A methionine on one strand of the target lay at the heart of this site, beside a loop rich in positive charge. The target was the ribonuclease P protein component from Porphyromonas crevioricanis, and the binder was a 63-residue helical minibinder. Every structure and outcome here was predicted by computer, and none was measured.

Target sequence: MWHKDLLSIAPSMSNSSYSLSKAERLYLREQIADLHRKGKSFVAYPLRVVWLVCPIQEEVPPLRMLVSVAKRRFRRANKRNRIKRLVRENHRLRKLEISEFLSDHGLQLDLAYMMVGEQLPSFDEIGKAVTRALNRIQKELV

Starting binder: EDLEDTEEFKEEFEEYVEQFYDMYQDAAKEYGLEDDEVAGMTLEEFREYFKDEIKAFVKKIMQ

Here is the predicted structure of the unmutated complex.
Amino acid sequence: MWHKDLLSIAPSMSNSSYSLSKAERLYLREQIADLHRKGKSFVAYPLRVVWLVCPIQEEVPPLRMLVSVAKRRFRRANKRNRIKRLVRENHRLRKLEISEFLSDHGLQLDLAYMMVGEQLPSFDEIGKAVTRALNRIQKELV
Amino acid sequence: EDLEDTEEFKEEFEEYVEQFYDMYQDAAKEYGLEDDEVAGMTLEEFREYFKDEIKAFVKKIMQ
Repeated sequence: MWHKDLLSIAPSMSNSSYSLSKAERLYLREQIADLHRKGKSFVAYPLRVVWLVCPIQEEVPPLRMLVSVAKRRFRRANKRNRIKRLVRENHRLRKLEISEFLSDHGLQLDLAYMMVGEQLPSFDEIGKAVTRALNRIQKELV
Repeated sequence: EDLEDTEEFKEEFEEYVEQFYDMYQDAAKEYGLEDDEVAGMTLEEFREYFKDEIKAFVKKIMQ
């Protein structure tokens, strides 16, 4: 028997596997509205990053992320969904350090990645962009 | 020439209308907010509802 059973361990146990609370659902609308009204922005190509630091709230994770891909940039839904998965996975792999920093400092960060590139990106291209984005944000958090 | 009247601004405005619309729709689906008033908007309704806010955002990123 090959080691396939060791590979069946769900990776969701290692990160933000917690389900959203009812309170988290109720706040999301206001947080999205605040992102486009108050958010800071920069480009980590092929992503534009919009981010906002918030006061800590009970039962809300210190780091929330959103991703968008405009239909005008990628007409086909399967390409848009693939890009969103690439961004989410690369973020998940890199979020731990900044999440710990936020928790240690009583801060909460809302973060949106917007695809502004014209070509379907690779996993590695998104990984470099997410790394640059998170490093820059952590630097700006005093 | 007023920034809002430039072709460059108009293109960026339409881009970010769609970006914020997609972001809201994706978050609503992910977090179970499908009965939210904004989540139920068409793109045209969303554009008009957030027009001033998105224009302000676009002005900020273009300066």

The binder's first helix crossed that methionine, target M114, and reached target R72 and R73 in the loop. Each candidate was built from the best design so far, called the reference. Residues belong to the binder unless marked as the target's.

## Candidate 1: A27V

A27, in the first helix, only grazed target L28, I32 and L66. Relative to the start, A27V was predicted to benefit binding, and it became the reference. The pose shifted, and valine settled against target Y27 and I32. Its extra methyl groups probably filled hydrophobic space that alanine had left open.

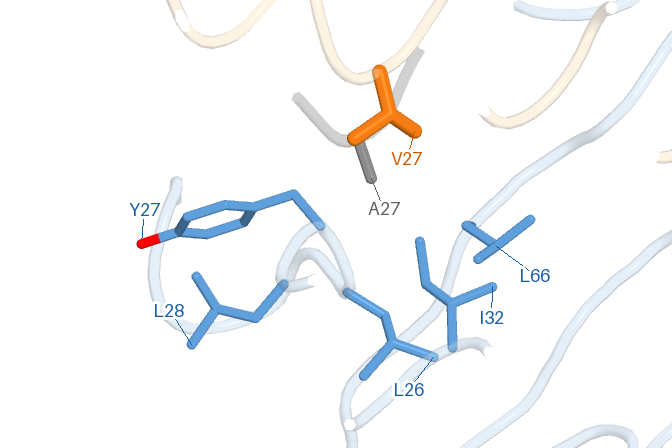
A27V near target Y27, L28, I32 and L66, with the old side chain gray, the new one orange and target residues blue. Dashes in these pictures mark polar contacts in a single prediction; the text goes by what most predictions agree on, which may be fewer bonds.

## Candidate 2: Y49V

Y49, in the second helix, brushed target R29. Checked in silico, Y49V looked like a large downgrade. Valine had no lasting contact with the target, and the pose moved, costing Q19 and D22 hydrogen bonds to the target backbone. The tyrosine's faint contact did not explain so large a loss.

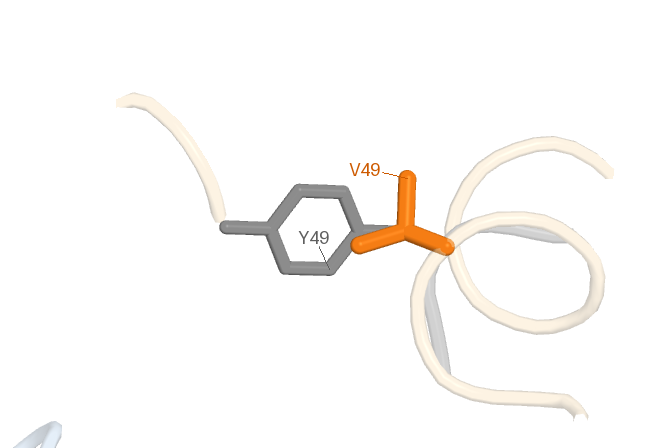
Y49V, with the old binder laid onto the new pose and no target residue close enough to draw.

## Candidate 3: D36E and F50Y

D36, in the loop between the helices, formed a salt bridge with target R29, while F50 in the second helix had no steady partner. Following these edits, the binder was expected to bind much less tightly. Neither new residue held a contact. The longer glutamate may have placed its charge poorly for the arginine, although neither edit was tested alone.

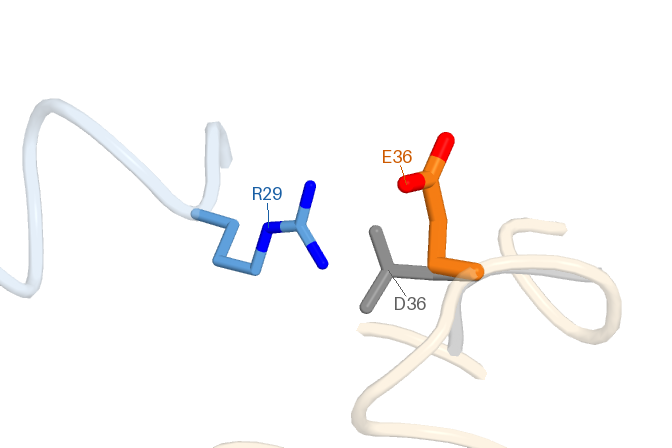
D36E beside target R29.

## Candidate 4: E15L and Q19F

In the first helix, E15 paired with target R72 and R73, and Q19 hydrogen-bonded to target S68 while touching target A70 and M114. This variant was modelled as the stronger binder and became the reference.

In a shifted pose, L15 lay against both arginines. F19 covered target S68, V69, A70, M114, M115 and V116, and its backbone bonded to the serine. An aromatic ring plausibly suited this largely nonpolar patch better than an amide, but the gain belonged to the pair.

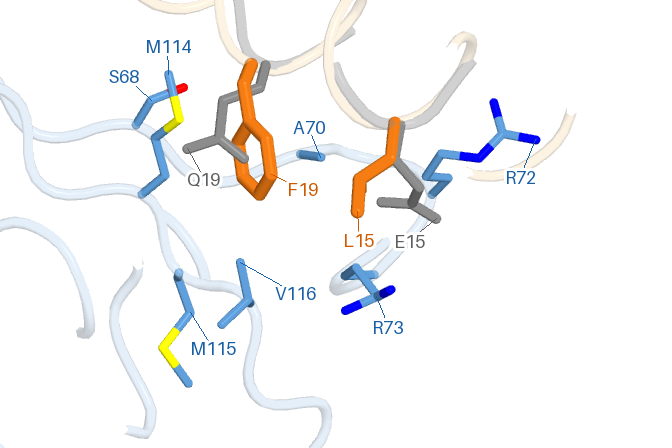
Q19F and E15L near target S68, A70, R72, R73 and M114, with the old binder laid onto the new pose.

## Candidate 5: L15E, F19Q and Y31K

These edits reverted L15 and F19, on the target's arginines and nonpolar patch, and replaced first-helix Y31, which touched target A10. The set was predicted to be detrimental to binding. E15 recovered its salt bridges, Q19 covered less of the patch, and K31 found no partner. That fitted a preference for the hydrophobic pair, though Y31K may have contributed.

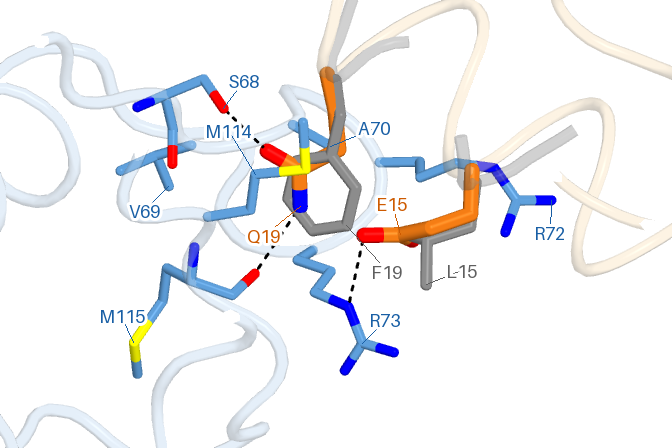
F19Q and L15E near target S68, A70, R72, R73 and M114.

## Candidate 6: T42S

T42 sat in the binder's loop without a steady target contact. In silico, T42S looked like a wash, and the reference stayed. Serine made no contact either, so the missing methyl group probably mattered little.

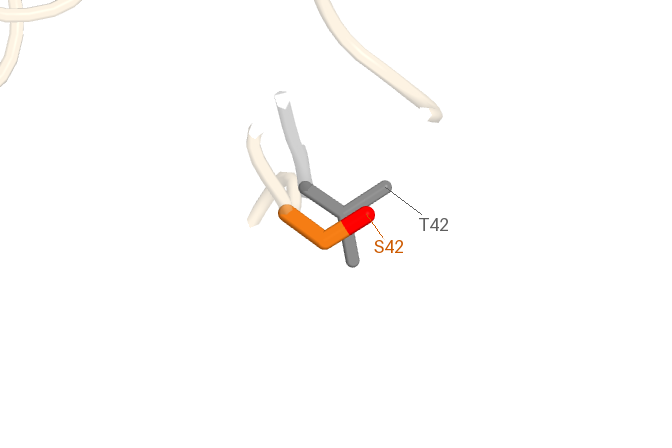
T42S, with no target residue near enough to show.

## Candidate 7: E1Q, M23S and E53D

E1, at the terminus, had no target partner. First-helix M23 nestled among target I32, L66, S68, A112 and M114, and second-helix E53 touched target H36 and paired with target R37. After these edits, the binder was predicted to bind less tightly. S23 reached only target L66, while D53 kept the salt bridge. Reduced packing was a possible cause in this combination.

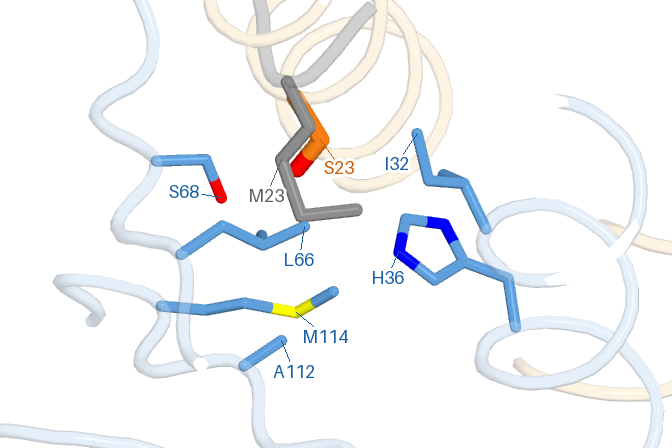
M23S among target I32, H36, L66, S68, A112 and M114.

## Candidate 8: E18Y, F20L and D36E

In the first helix, E18 bonded to the backbone of target K71 and R72 and paired with that arginine's charge, while F20 touched target H36 and M114. D36 paired with target R29. The variant was computed to be weaker than the reference.

Y18 rested on the target loop without those polar bonds, L20 kept only the histidine, and E36 lost its salt bridge. Losing well-placed acidic contacts probably hurt on such a basic surface.

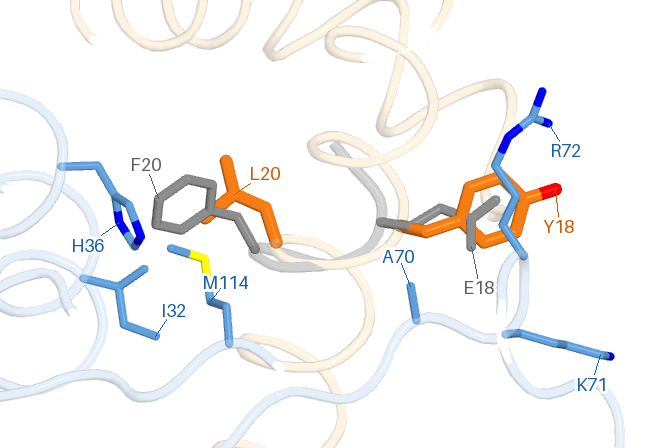
E18Y and F20L near target H36, A70, K71, R72 and M114.

## Candidate 9: Y24F

Y24, in the first helix, leaned on target R29 and I32 and bonded to the backbone of target A33. Y24F was predicted to be neutral for binding and was not kept. Phenylalanine preserved the packing without the hydrogen bond, suggesting that the hydroxyl was dispensable.

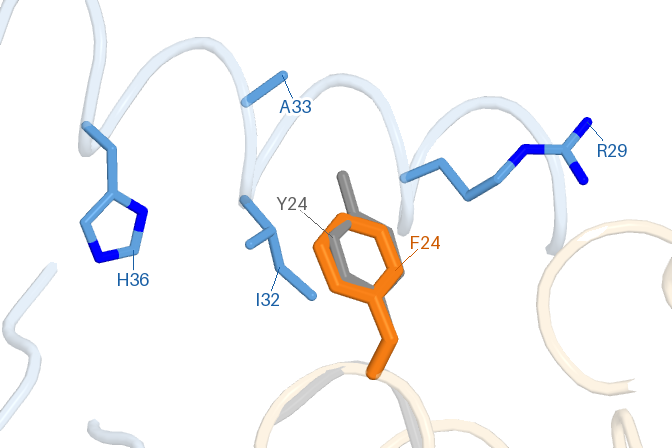
Y24F beside target R29, I32, A33 and H36.

## Candidate 10: E14D, Y24N and D36E

First-helix E14 skimmed target R72, Y24 lay against target R29 and I32, and D36 paired with target R29. On computation, the set looked like a downgrade. D14 stayed marginal, while N24 and E36 both lost contact. Removing the ring may have cost more than removing its hydroxyl, but D36E confounded the comparison.

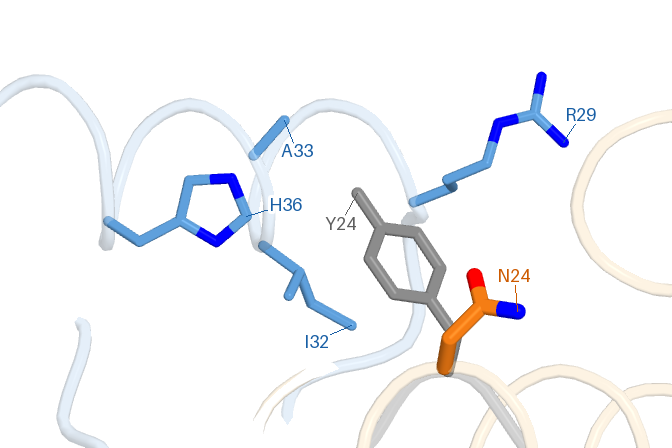
Y24N near target R29, I32, A33 and H36.

## Candidate 11: E12D and M23S

E12, in the first helix, had no steady target contact, whereas M23 occupied the patch around target I32, L66 and M114. Following these edits, looser binding was expected. D12 remained off the interface, and S23 only grazed target L66 and S68. Serine apparently gained nothing here to offset the lost packing.

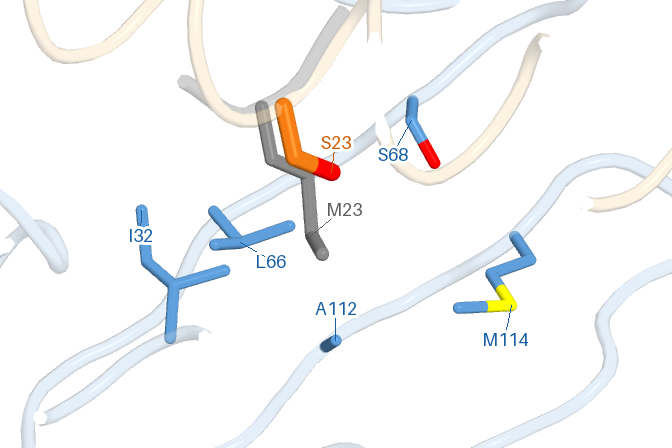
M23S near target I32, L66, S68, A112 and M114.

## Candidate 12: L15Y, D22F and Y31W

L15 touched target R72 and R73, and Y31 touched target A10. First-helix D22 bonded to target S68 and the backbone of target V69, and paired with target K84. This variant was predicted to be a far weaker binder. It could not be placed reliably, so its contacts were unknown. Burdening the aspartate's polar niche with a ring was a plausible cause, but all three edits added bulk.

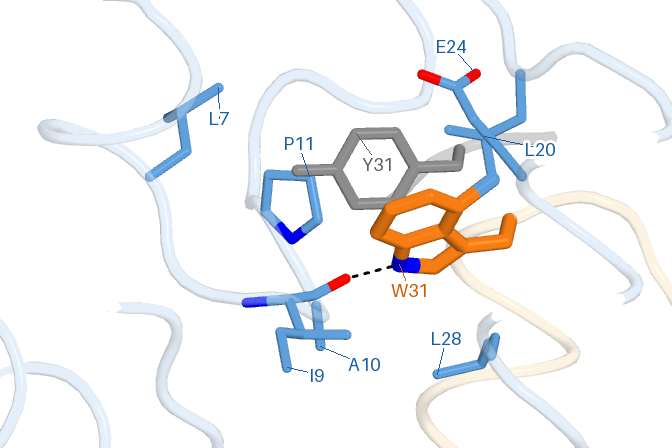
Y31W with target L7, A10, L20 and L28.

## Candidate 13: D26S

D26, in the first helix, formed a salt bridge with target K84. D26S was modelled as neutral for binding, leaving the reference unchanged. Serine hydrogen-bonded to the same lysine, which may have made up for the lost charge.

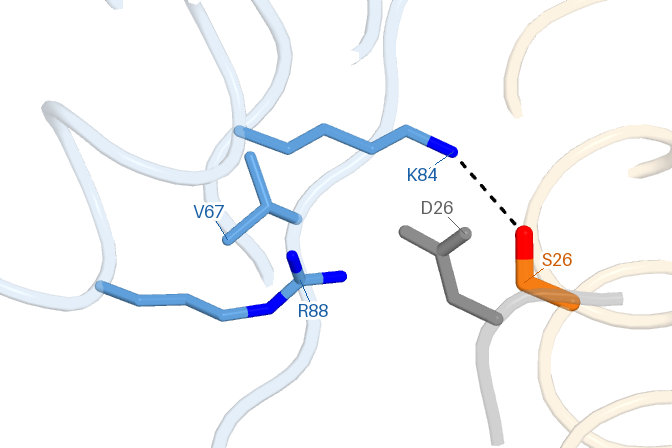
D26S near target V67, K84 and R88.

## Candidate 14: E18F, D22E and V27S

E18 and D22 held the backbone of the target's basic loop, and V27 sat against target I32 and L66. Checked in silico, this looked like a major downgrade. F18 merely rested on target R72, while E22 and S27 made only glancing contacts. Polar anchoring and hydrophobic packing probably suffered together, even though position 22 kept its charge.

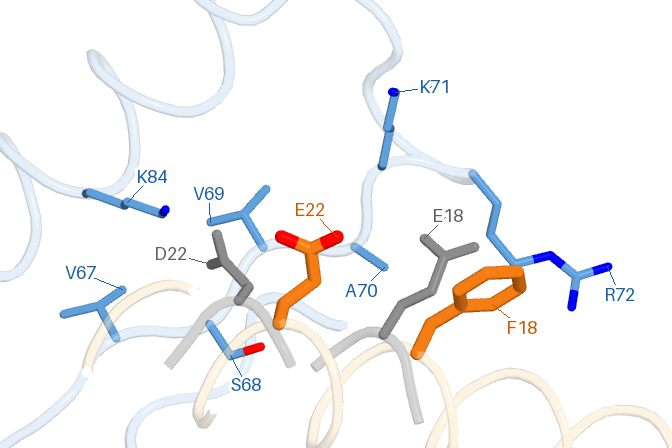
E18F and D22E near target S68, V69, K71, R72 and K84.

## Candidate 15: D26H, V27Y and I61N

D26 paired with target K84, V27 touched target I32 and L66, and second-helix I61 lay along target R48. With these edits, the binder was expected to bind far less tightly. H26 traded the salt bridge for contact with target L66, Y27 kept valine's partners, and N61 bonded to target S41. D22 also lost its bond to the target backbone. Crowding by tyrosine or the lost contacts could have been responsible.

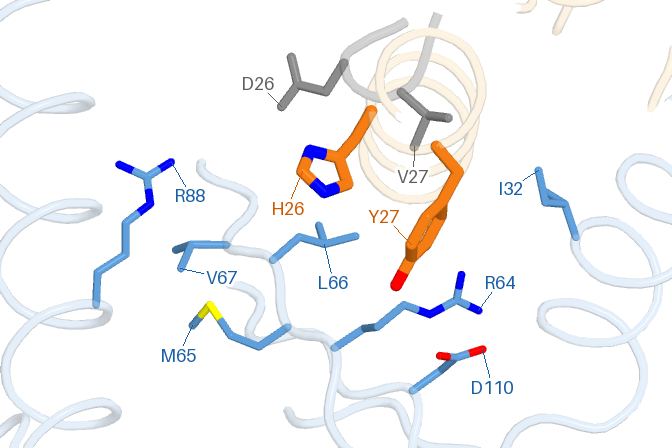
V27Y and D26H near target I32, L66, V67 and R88.

## Candidate 16: F20L

F20 rested against target H36 and M114. The F20L variant was computed to be neither stronger nor weaker and was not carried forward. Leucine kept only the histidine contact. That tolerance suggested that the loss in candidate 8 owed more to E18Y or D36E.

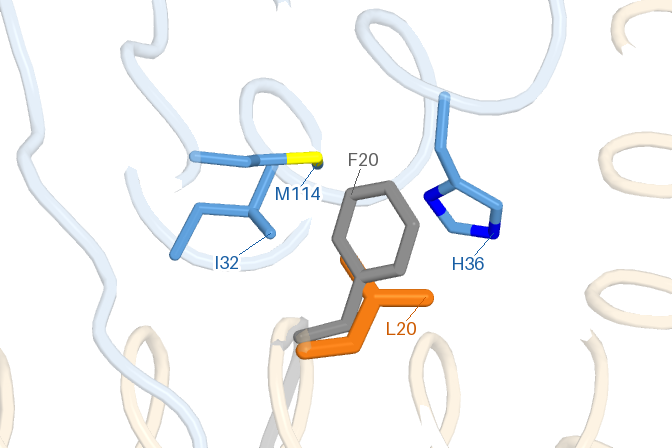
F20L beside target I32, H36 and M114.

## Candidate 17: D2N and Y49K

Neither D2, near the terminus, nor Y49 had a steady target contact in this reference. The pair was predicted to be neutral for binding and was not kept. Neither replacement engaged the target. Tyrosine thus seemed unnecessary at position 49, and valine's earlier loss might have reflected its poorer fit to a helix or the different reference.

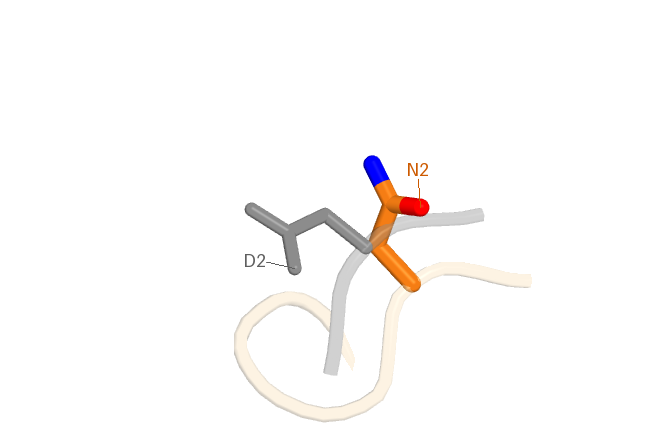
D2N, with no target residue within drawing range.

## Candidate 18: Y21K, M23S and E53D

First-helix Y21 had no steady target contact, M23 filled the patch around target L66 and M114, and E53 met target H36 and R37. In silico, this looked like an upgrade, and it became the reference.

K21 stayed off the interface, S23 touched target L66 and hydrogen-bonded to target H36, and D53 kept the salt bridge to target R37. D26 also gained a bond to the backbone of target V67. These new bonds may have offset the lost methionine packing. Yet candidate 7 shared M23S and E53D and fared worse, and the contacts did not explain why including Y21K instead of E1Q changed the result.

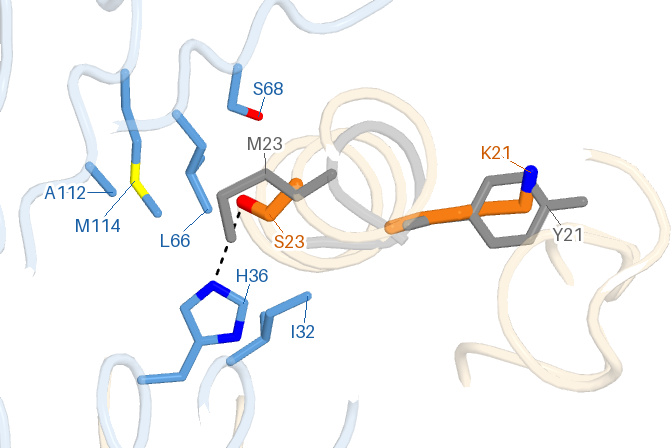
M23S and Y21K with target I32, H36, L66 and M114.

## The resulting design

Candidate 18 was the best overall, with predicted binding far better than the start and a confidently modelled interface. It carried E15L, Q19F, Y21K, M23S, A27V and E53D.

Final binder: EDLEDTEEFKEEFELYVEFFKDSYQDVAKEYGLEDDEVAGMTLEEFREYFKDDIKAFVKKIMQ

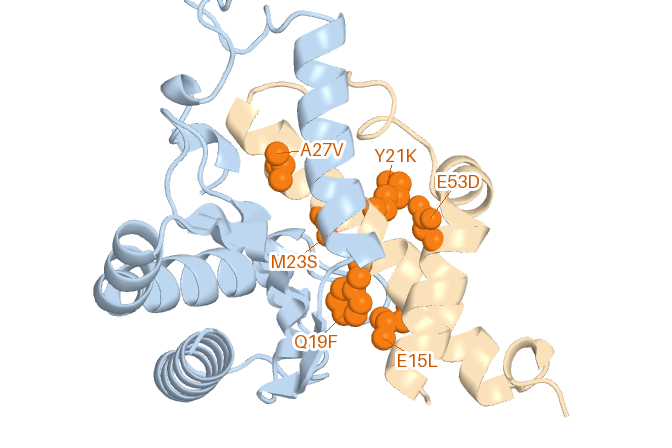
The final complex, with the target pale blue, the binder pale orange and side chains that differ from the start as orange spheres.

## What the predictions favored

The first helix carried most of the interface. The predictions favored phenylalanine at 19 over the patch around target M114, together with leucine at 15, and a compact hydrophobic residue at 27 against target I32. They also favored keeping E18 and D22, which combined bonds to the target backbone with salt bridges to target R72 and K84, although both were changed only alongside other edits.

Position 24 accepted tyrosine or phenylalanine, 20 accepted phenylalanine or leucine, and 26 accepted aspartate or serine. Serine at 23 was favored only with Y21K and E53D. Y16, F57 and I61 completed the interface around target R48, though the first two were never varied.

The predictions argued against valine at 49 and against combinations that put rings at 18 or 22, lengthened D22 or D36, removed the ring at 24, or placed serine or tyrosine at 27. Overall, they favored snug hydrophobic packing bordered by acids of the right length to reach the target's arginines and lysine.